The target is a DUF2188 domain-containing protein from Eikenella.

Target sequence: MKTIYLAQAFAFEVKKGKATKKLLNEQPIQYASADQAISRARRMAETKAGAIAIAQQYDEATGEAGDYEVLWQGGTLPQGLVED

Starting nanobody, numbered sequentially along the chain: EVQLVESGGGVVQPGGSLRLSCAASGFALSRAVMYWYRQAAGIERELIASISRKGKTDYVDSVKGRFTISRDNSENTMYLQMNSLRAEDTGLYYCAALFILARGGIMGLRYYWGQGTLVTVSS

Structure prediction before any mutation:
Amino acid sequence: MKTIYLAQAFAFEVKKGKATKKLLNEQPIQYASADQAISRARRMAETKAGAIAIAQQYDEATGEAGDYEVLWQGGTLPQGLVED
Amino acid sequence: EVQLVESGGGVVQPGGSLRLSCAASGFALSRAVMYWYRQAAGIERELIASISRKGKTDYVDSVKGRFTISRDNSENTMYLQMNSLRAEDTGLYYCAALFILARGGIMGLRYYWGQGTLVTVSS
């Protein structure tokens, strides 16, 4: 198992110049460290609806994702994504 | 391949009940936040219920007390029990999943959607 670090933003859908209430996931970006992912997520949250930094467990041999830990969150995120 | 397939829709009289199913394949439901959305004609799809990875449920006010989201991880299936149905509950009901899928060096949270099952509440 290997830990990888991701930052990912969410944006409100825009139709005909108007934002809807629907969140769209954007492409995640992988970073070498937790601090880099957190820094990037904080910056994403400045202009996007929300952002999250996660530490994801990953099995290189099988290519399967394990559990993940929320390192940082900001703004508006999908309902239920972050546990209490 | 990730798939979500809804079933259980149909025609029912006001006050009646239906149970919707969302069968998942290609991932374990326990890894995902699972959702029910509905879409009435001419309106945007709206989120009506969610169940988190740890089982915490949440509902929009218009369905609280009438609808219950649940899942059976051993059957890899999510359910929506709909009671005391009203005409305004008529619409196309979709399940959705939000989880991390590892594929070809691309990882991240992504939404996956079913095709929908139609619920009609009419006399």

Every structure and binding effect described here is computed, not measured.

The first step makes L109G in the binder's CDR3, and the predicted verdict is a large loss. In the starting design, Leu109 rests against the target's Phe10 and Leu81 while its backbone hydrogen-bonds to Gln8. With glycine there, the binder has no reliable placement on the target. Glycine could still make the backbone bond, so the missing hydrophobic side chain, perhaps along with a looser loop, is the likely cause. The starting design remains the baseline.

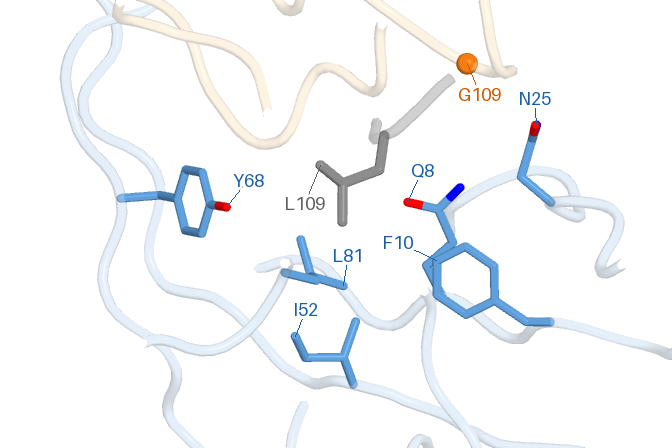
L109G is laid onto the earlier pose, with the old side chain gray, the new residue orange, and target residues, including Gln8, Phe10 and Leu81, blue. Each close-up shows one of several predicted models, with close polar atoms joined by dashes; the text follows the consensus of the predictions, so the two can differ.

Should L29V/I100T be adopted, the target is expected to be held more tightly. Binder position 29, in CDR1, makes no steady contact as either leucine or valine. In CDR3, Ile100 lies against the target's Ile54, Gln56 and Tyr68; threonine gives up Ile54, keeps the other two and adds a hydrogen bond to Gln56. A small hydroxyl-bearing side chain plausibly suits this partly polar patch, although the step does not separate the two substitutions. Both enter the baseline.

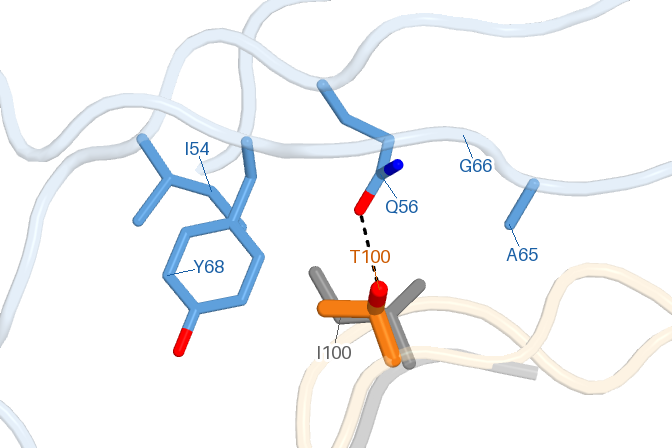
I100T is shown with the target's Ile54, Gln56 and Tyr68.

Against the target, L98K makes for a far worse predicted binder. Leu98 in CDR3 sits on the target's Pro78 and Leu81, a nonpolar pair in a loop, and the lysine variant cannot be positioned with confidence. Burying a charged amine against those side chains would probably be costly, and leucine stays.

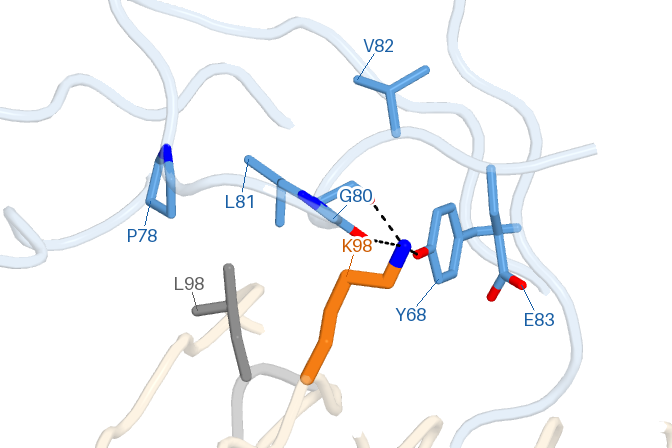
L98K is shown near the target's Pro78, Gly80 and Leu81.

Variant Y35H/G108K shows a large loss in computed affinity. In the baseline, Tyr35 of CDR1 leans on the target's Gln79 and hydrogen-bonds to its backbone, while Gly108 of CDR3 only grazes the target's Leu6, Gln8 and Pro28. The variant yields no trustworthy binding arrangement. Histidine may be too short to keep the bond, or lysine may fit poorly in place of glycine, but neither can be blamed alone. Both are dropped.

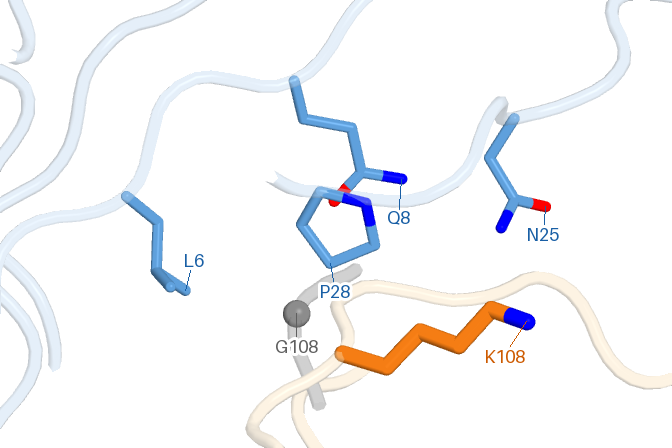
G108K is shown with the target's Leu6, Gln8, Asn25 and Pro28.

Here is what L109H does to this binder: it sharply lowers predicted affinity. Histidine keeps the backbone bond to the target's Gln8 and the packing that leucine now has with Tyr68 and Leu81. It exchanges Phe10 for Ile54 and adds a hydrogen bond to Tyr68. That bond apparently does not pay for a polar ring in hydrophobic surroundings. Together with the glycine result, this suggests that the site needs nonpolar bulk, and Leu109 is kept.

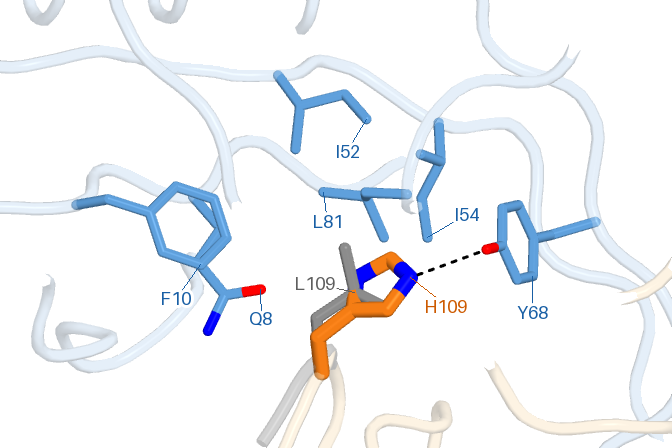
L109H is shown among the target's Gln8, Phe10, Ile54, Tyr68 and Leu81.

The D58K mutant looks like a step backward in the predictions. Aspartate and lysine at this CDR2 position both lie against the target's Gln79, so the local contact explains little. Elsewhere, binder Ser52 leaves the target's Gly80, and binder Tyr111 loses its backbone bond to Asn25. The charge reversal or the longer side chain may shift how the binder sits. The baseline is unchanged.

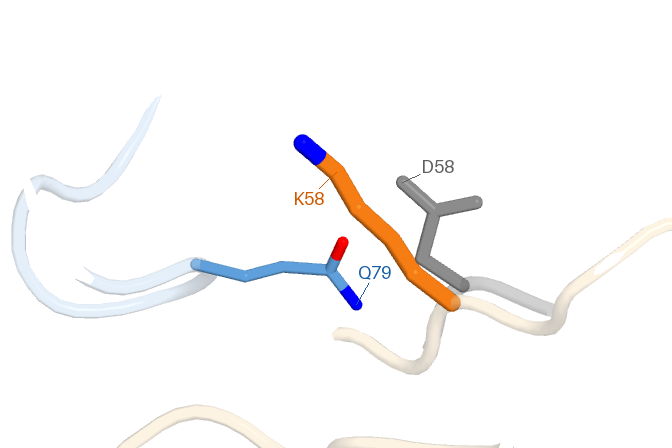
D58K is shown beside the target's Gln79.

For G108L, the computed verdict is a large loss. Leucine turns glycine's faint contacts into packing against the target's Pro28, while the neighbouring binder residue, Leu109, moves onto the target's Gln8 and off Tyr68. The added contact seems to come at the price of disturbing an important neighbour, and the substitution is not kept.

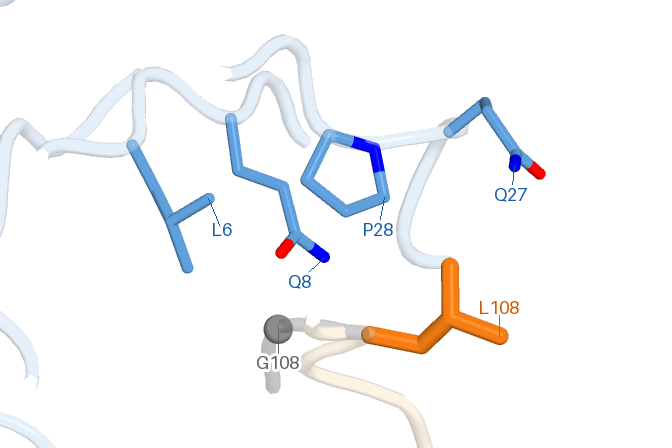
G108L is shown with the target's Leu6, Gln8, Gln27 and Pro28.

Should R53N be adopted, the target is predicted to be held far more weakly. Arg53 in CDR2 lies along the target's Tyr68, hydrogen-bonds to it, and bonds through its own backbone to Glu83. Asparagine still touches Tyr68 and bonds to its backbone, but the Glu83 link goes. Binder Ser50 also loses its bond to Gln79, and Ser52 loses both Gly80 and Glu83. Arginine's reach and positive charge probably help seat CDR2 on this acidic region, and it stays.

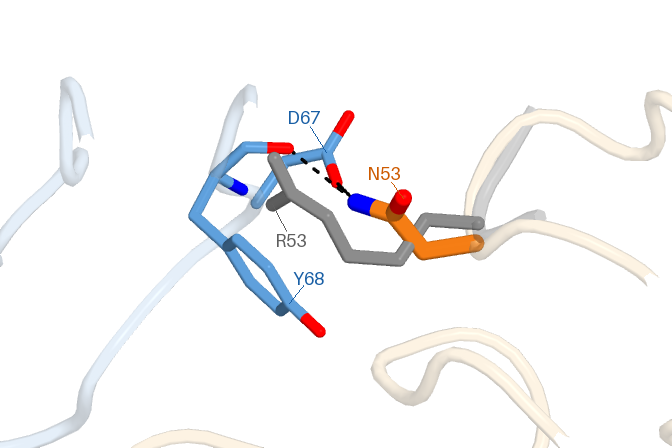
R53N is shown with the target's Asp67 and Tyr68, the old binder laid onto the new pose.

Against the target, T100W makes for a far worse binder as modelled. Tryptophan still touches the target's Gln56 and reaches Leu6 and Ala65, but it gives up threonine's hydrogen bond to Gln56 and its contact with Tyr68. Binder Leu109 also comes off Tyr68, and binder Tyr111 loses its backbone bond to Asn25. The large ring probably crowds a space suited to a compact side chain and pushes other parts of CDR3 out of position. Thr100 remains in the baseline.

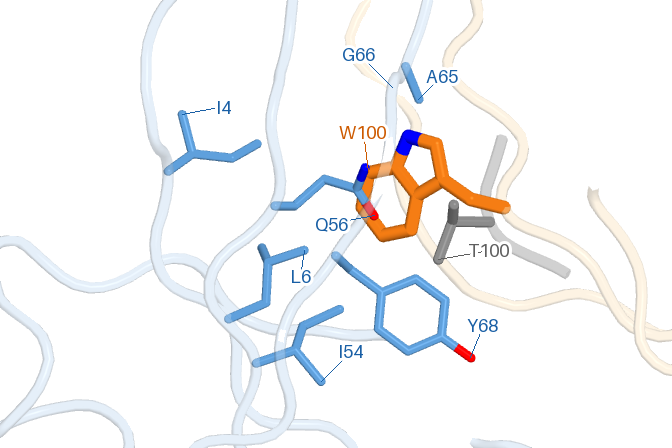
T100W is shown with the target's Leu6, Gln56, Ala65 and Tyr68.

Variant V33I shows a large loss in predicted affinity. Val33 in CDR1 sits on the target's Gly80, and isoleucine reaches Leu81 as well. Elsewhere in the binder, however, Ser52 parts from the target's Gly80, Arg53 loses its hydrogen bond to Tyr68, and Asp58 leaves Gln79. The fit over the target's glycine appears so close that one more carbon displaces CDR2. Valine is retained.

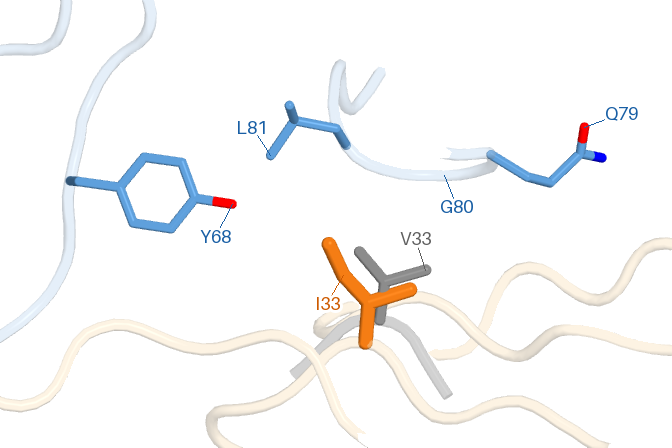
V33I is shown with the target's Tyr68, Gln79, Gly80 and Leu81.

Here is what G108W does to this binder: it lowers computed affinity. Where glycine only brushes the surface, tryptophan lies against the target's Gln27 and Pro28, and binder Arg31 picks up packing with the target's Ala65. These added contacts do not explain the decline. It is milder than with leucine, so size alone is unlikely to be the problem; the broad ring may recover part of the cost of replacing a flexible glycine. The baseline keeps Gly108.

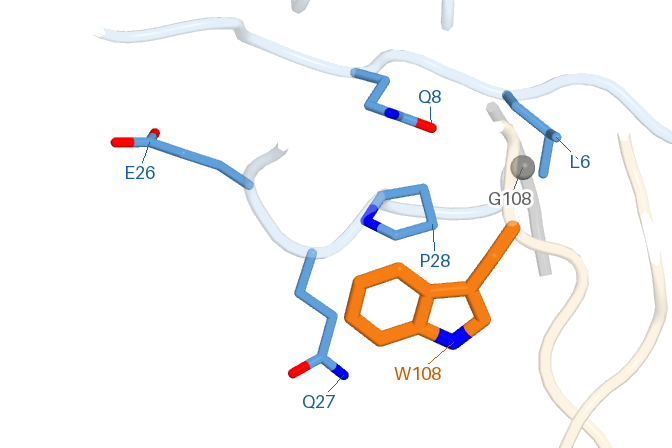
G108W is shown with the target's Leu6, Gln8, Gln27 and Pro28.

The R31K/V33E mutant looks like a major setback in the predictions. In CDR1, Arg31 hydrogen-bonds to the backbone of the target's Ala65 and Gly66, whereas lysine hardly reaches Ala65. Glutamate at binder position 33 replaces valine's fit on Gly80 with glancing contacts to Tyr68 and Gly80. Binder Ser50 loses its bond to Gln79 and Ser52 loses Gly80 and Glu83, while binder Glu44 and Arg110 gain contacts with the target's Lys21 and Pro28, respectively. The disturbance of CDR2 resembles that seen with V33I, which casts suspicion on the larger, charged glutamate, but the two substitutions are not separated. Neither is carried forward.

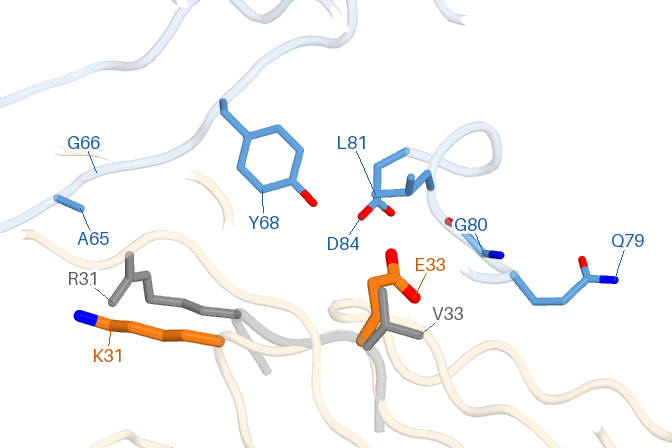
R31K/V33E is shown with the target's Ala65, Gly66, Tyr68 and Gly80.

For G108N, the predicted verdict is a large loss. Asparagine settles against the target's Pro28, which glycine only skims, and binder Tyr111 loses its backbone bond to the target's Asn25. A polar side chain thus fares poorly here, as the aliphatic and aromatic ones do. A plausible common reason is that CDR3 needs a backbone shape that glycine adopts most easily. The baseline stands.

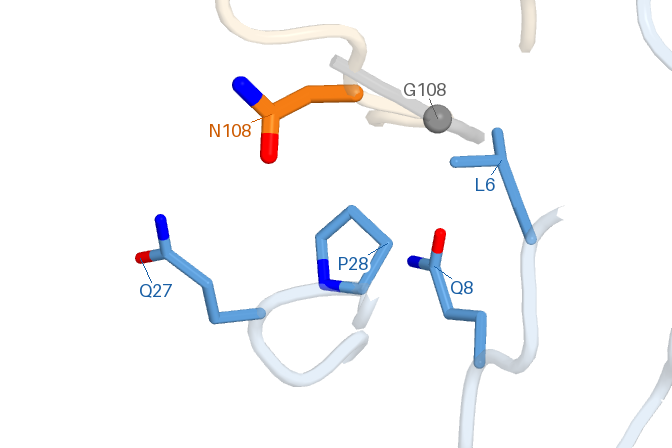
G108N is shown with the target's Leu6, Gln8, Gln27 and Pro28.

Should R53G/G108T be adopted, the target is expected to be held far more weakly. No dependable complex emerges for this variant. Glycine removes the arginine side chain that lies on and bonds to the target's Tyr68, while threonine puts a branched side chain where Gly108 passes close to the target's Leu6, Gln8 and Pro28. Other substitutions at each position are harmful on their own, so either or both could be responsible. Both are discarded.

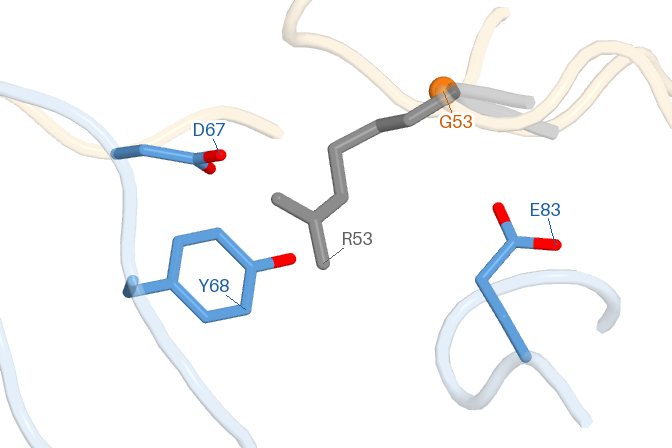
R53G is laid onto the earlier pose, with the target's Asp67, Tyr68 and Glu83.

Against the target, A102R makes for a better predicted binder. Ala102 in CDR3 touches the target's Tyr58 and Ala65, and arginine keeps only Tyr58. Further along the loop, binder Met107 gains a backbone hydrogen bond to the target's Gln30, and Tyr111 trades its backbone bond to Asn25 for packing against that residue. Binder Ser52 leaves Gly80. Arginine's long side chain may cover the tyrosine ring better than a methyl group does, though this mix of changes gives no clear explanation. A102R joins the baseline.

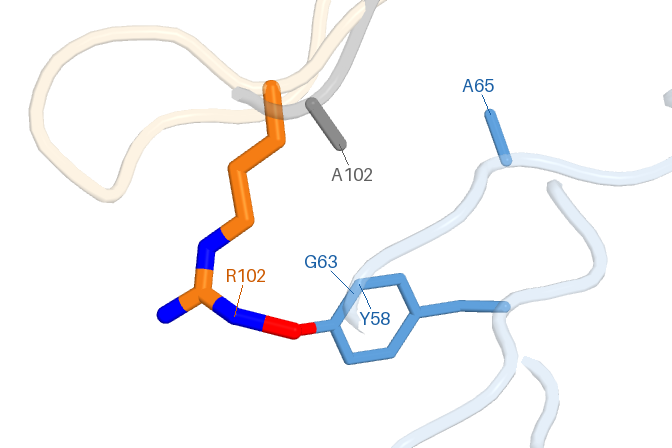
A102R is shown with the target's Tyr58, Gly63 and Ala65.

Variant V29I shows essentially no change in computed affinity. Neither side chain has a lasting contact with the target, which fits a position tolerant of similar aliphatic residues. The backbone bond from binder Met107 to the target's Gln30 disappears at little apparent cost, hinting that it is not what drives the gain from A102R. Val29 stays.

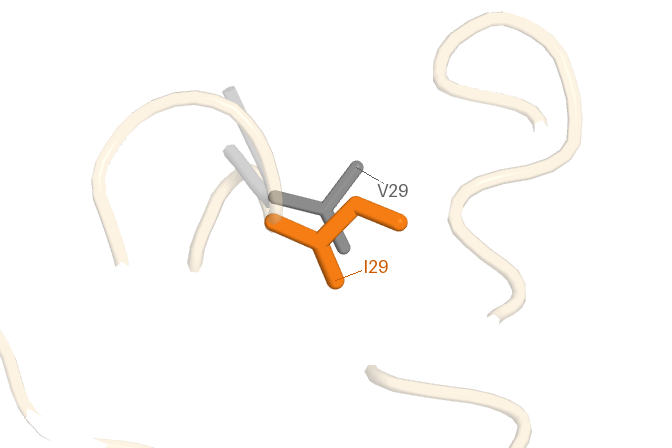
V29I is shown with no target residue close enough to be drawn.

Here is what Y111T does to this binder: it raises predicted affinity. Tyr111 in CDR3 rests against the target's Asn25 and Pro78, and threonine replaces that packing with a hydrogen bond to Asn25. Binder Arg110 gains contact with the target's Pro28, while backbone bonds from binder Met107 to Gln30 and from Leu109 to Asn25 are lost. A short hydroxyl-bearing side chain may partner the asparagine better than a bulky ring does. The substitution is kept.

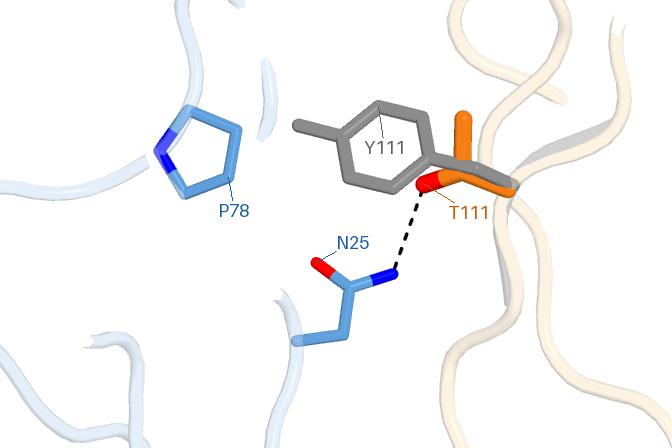
Y111T is shown with the target's Asn25 and Pro78.

The best design of the series is L29V/I100T/A102R/Y111T. It is predicted to bind far better than the starting design, and its interface is modelled with confidence.

Final sequence: EVQLVESGGGVVQPGGSLRLSCAASGFAVSRAVMYWYRQAAGIERELIASISRKGKTDYVDSVKGRFTISRDNSENTMYLQMNSLRAEDTGLYYCAALFTLRRGGIMGLRTYWGQGTLVTVSS

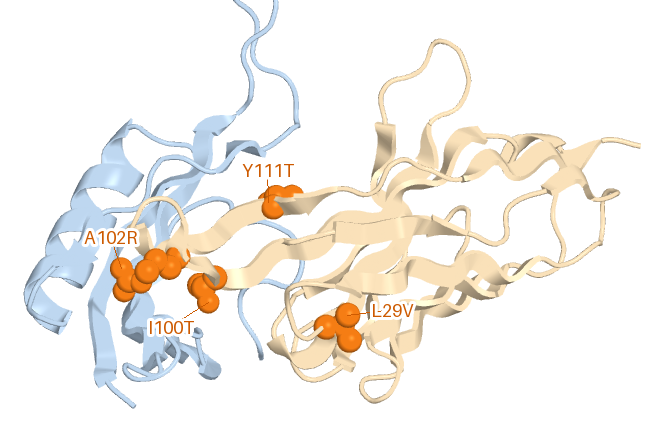
The whole final complex is shown with the target pale blue, the binder pale orange, and the side chains that differ from the start as orange spheres.

The predictions favor a binder whose CDR3 combines nonpolar anchors with small polar side chains. Leu98 covers the target's Pro78 and Leu81, and Leu109 covers Tyr68 and Leu81 while its backbone bonds to Gln8. Threonines at binder positions 100 and 111 hydrogen-bond to the target's Gln56 and Asn25, although the benefit of Thr100 is seen only together with Val29. Arginine is preferred to alanine at position 102, beside the target's Tyr58, and glycine outranks every alternative tried at position 108.

They also favor keeping CDR1 and CDR2 closely seated on the target's loop from Gln79 to Asp84. In the final model, binder Val33 fits over Gly80, Tyr35 and Asp58 bond to Gln79, Ser52 and the backbone of Lys54 bond to Glu83, and Lys56 forms a salt bridge with Asp84. Binder Arg53 supplies a long, positive side chain that bonds to the target's Tyr68 and pairs with Asp67. The changes to avoid in the binder are a positive charge at 58 or 98, a polar or missing side chain at 109, a shorter one at 53, extra bulk at 33 or 100, and any of the tested side chains at 108. Several of these add a local contact while loosening others, so the predictions favor substitutions that leave the main anchors in place.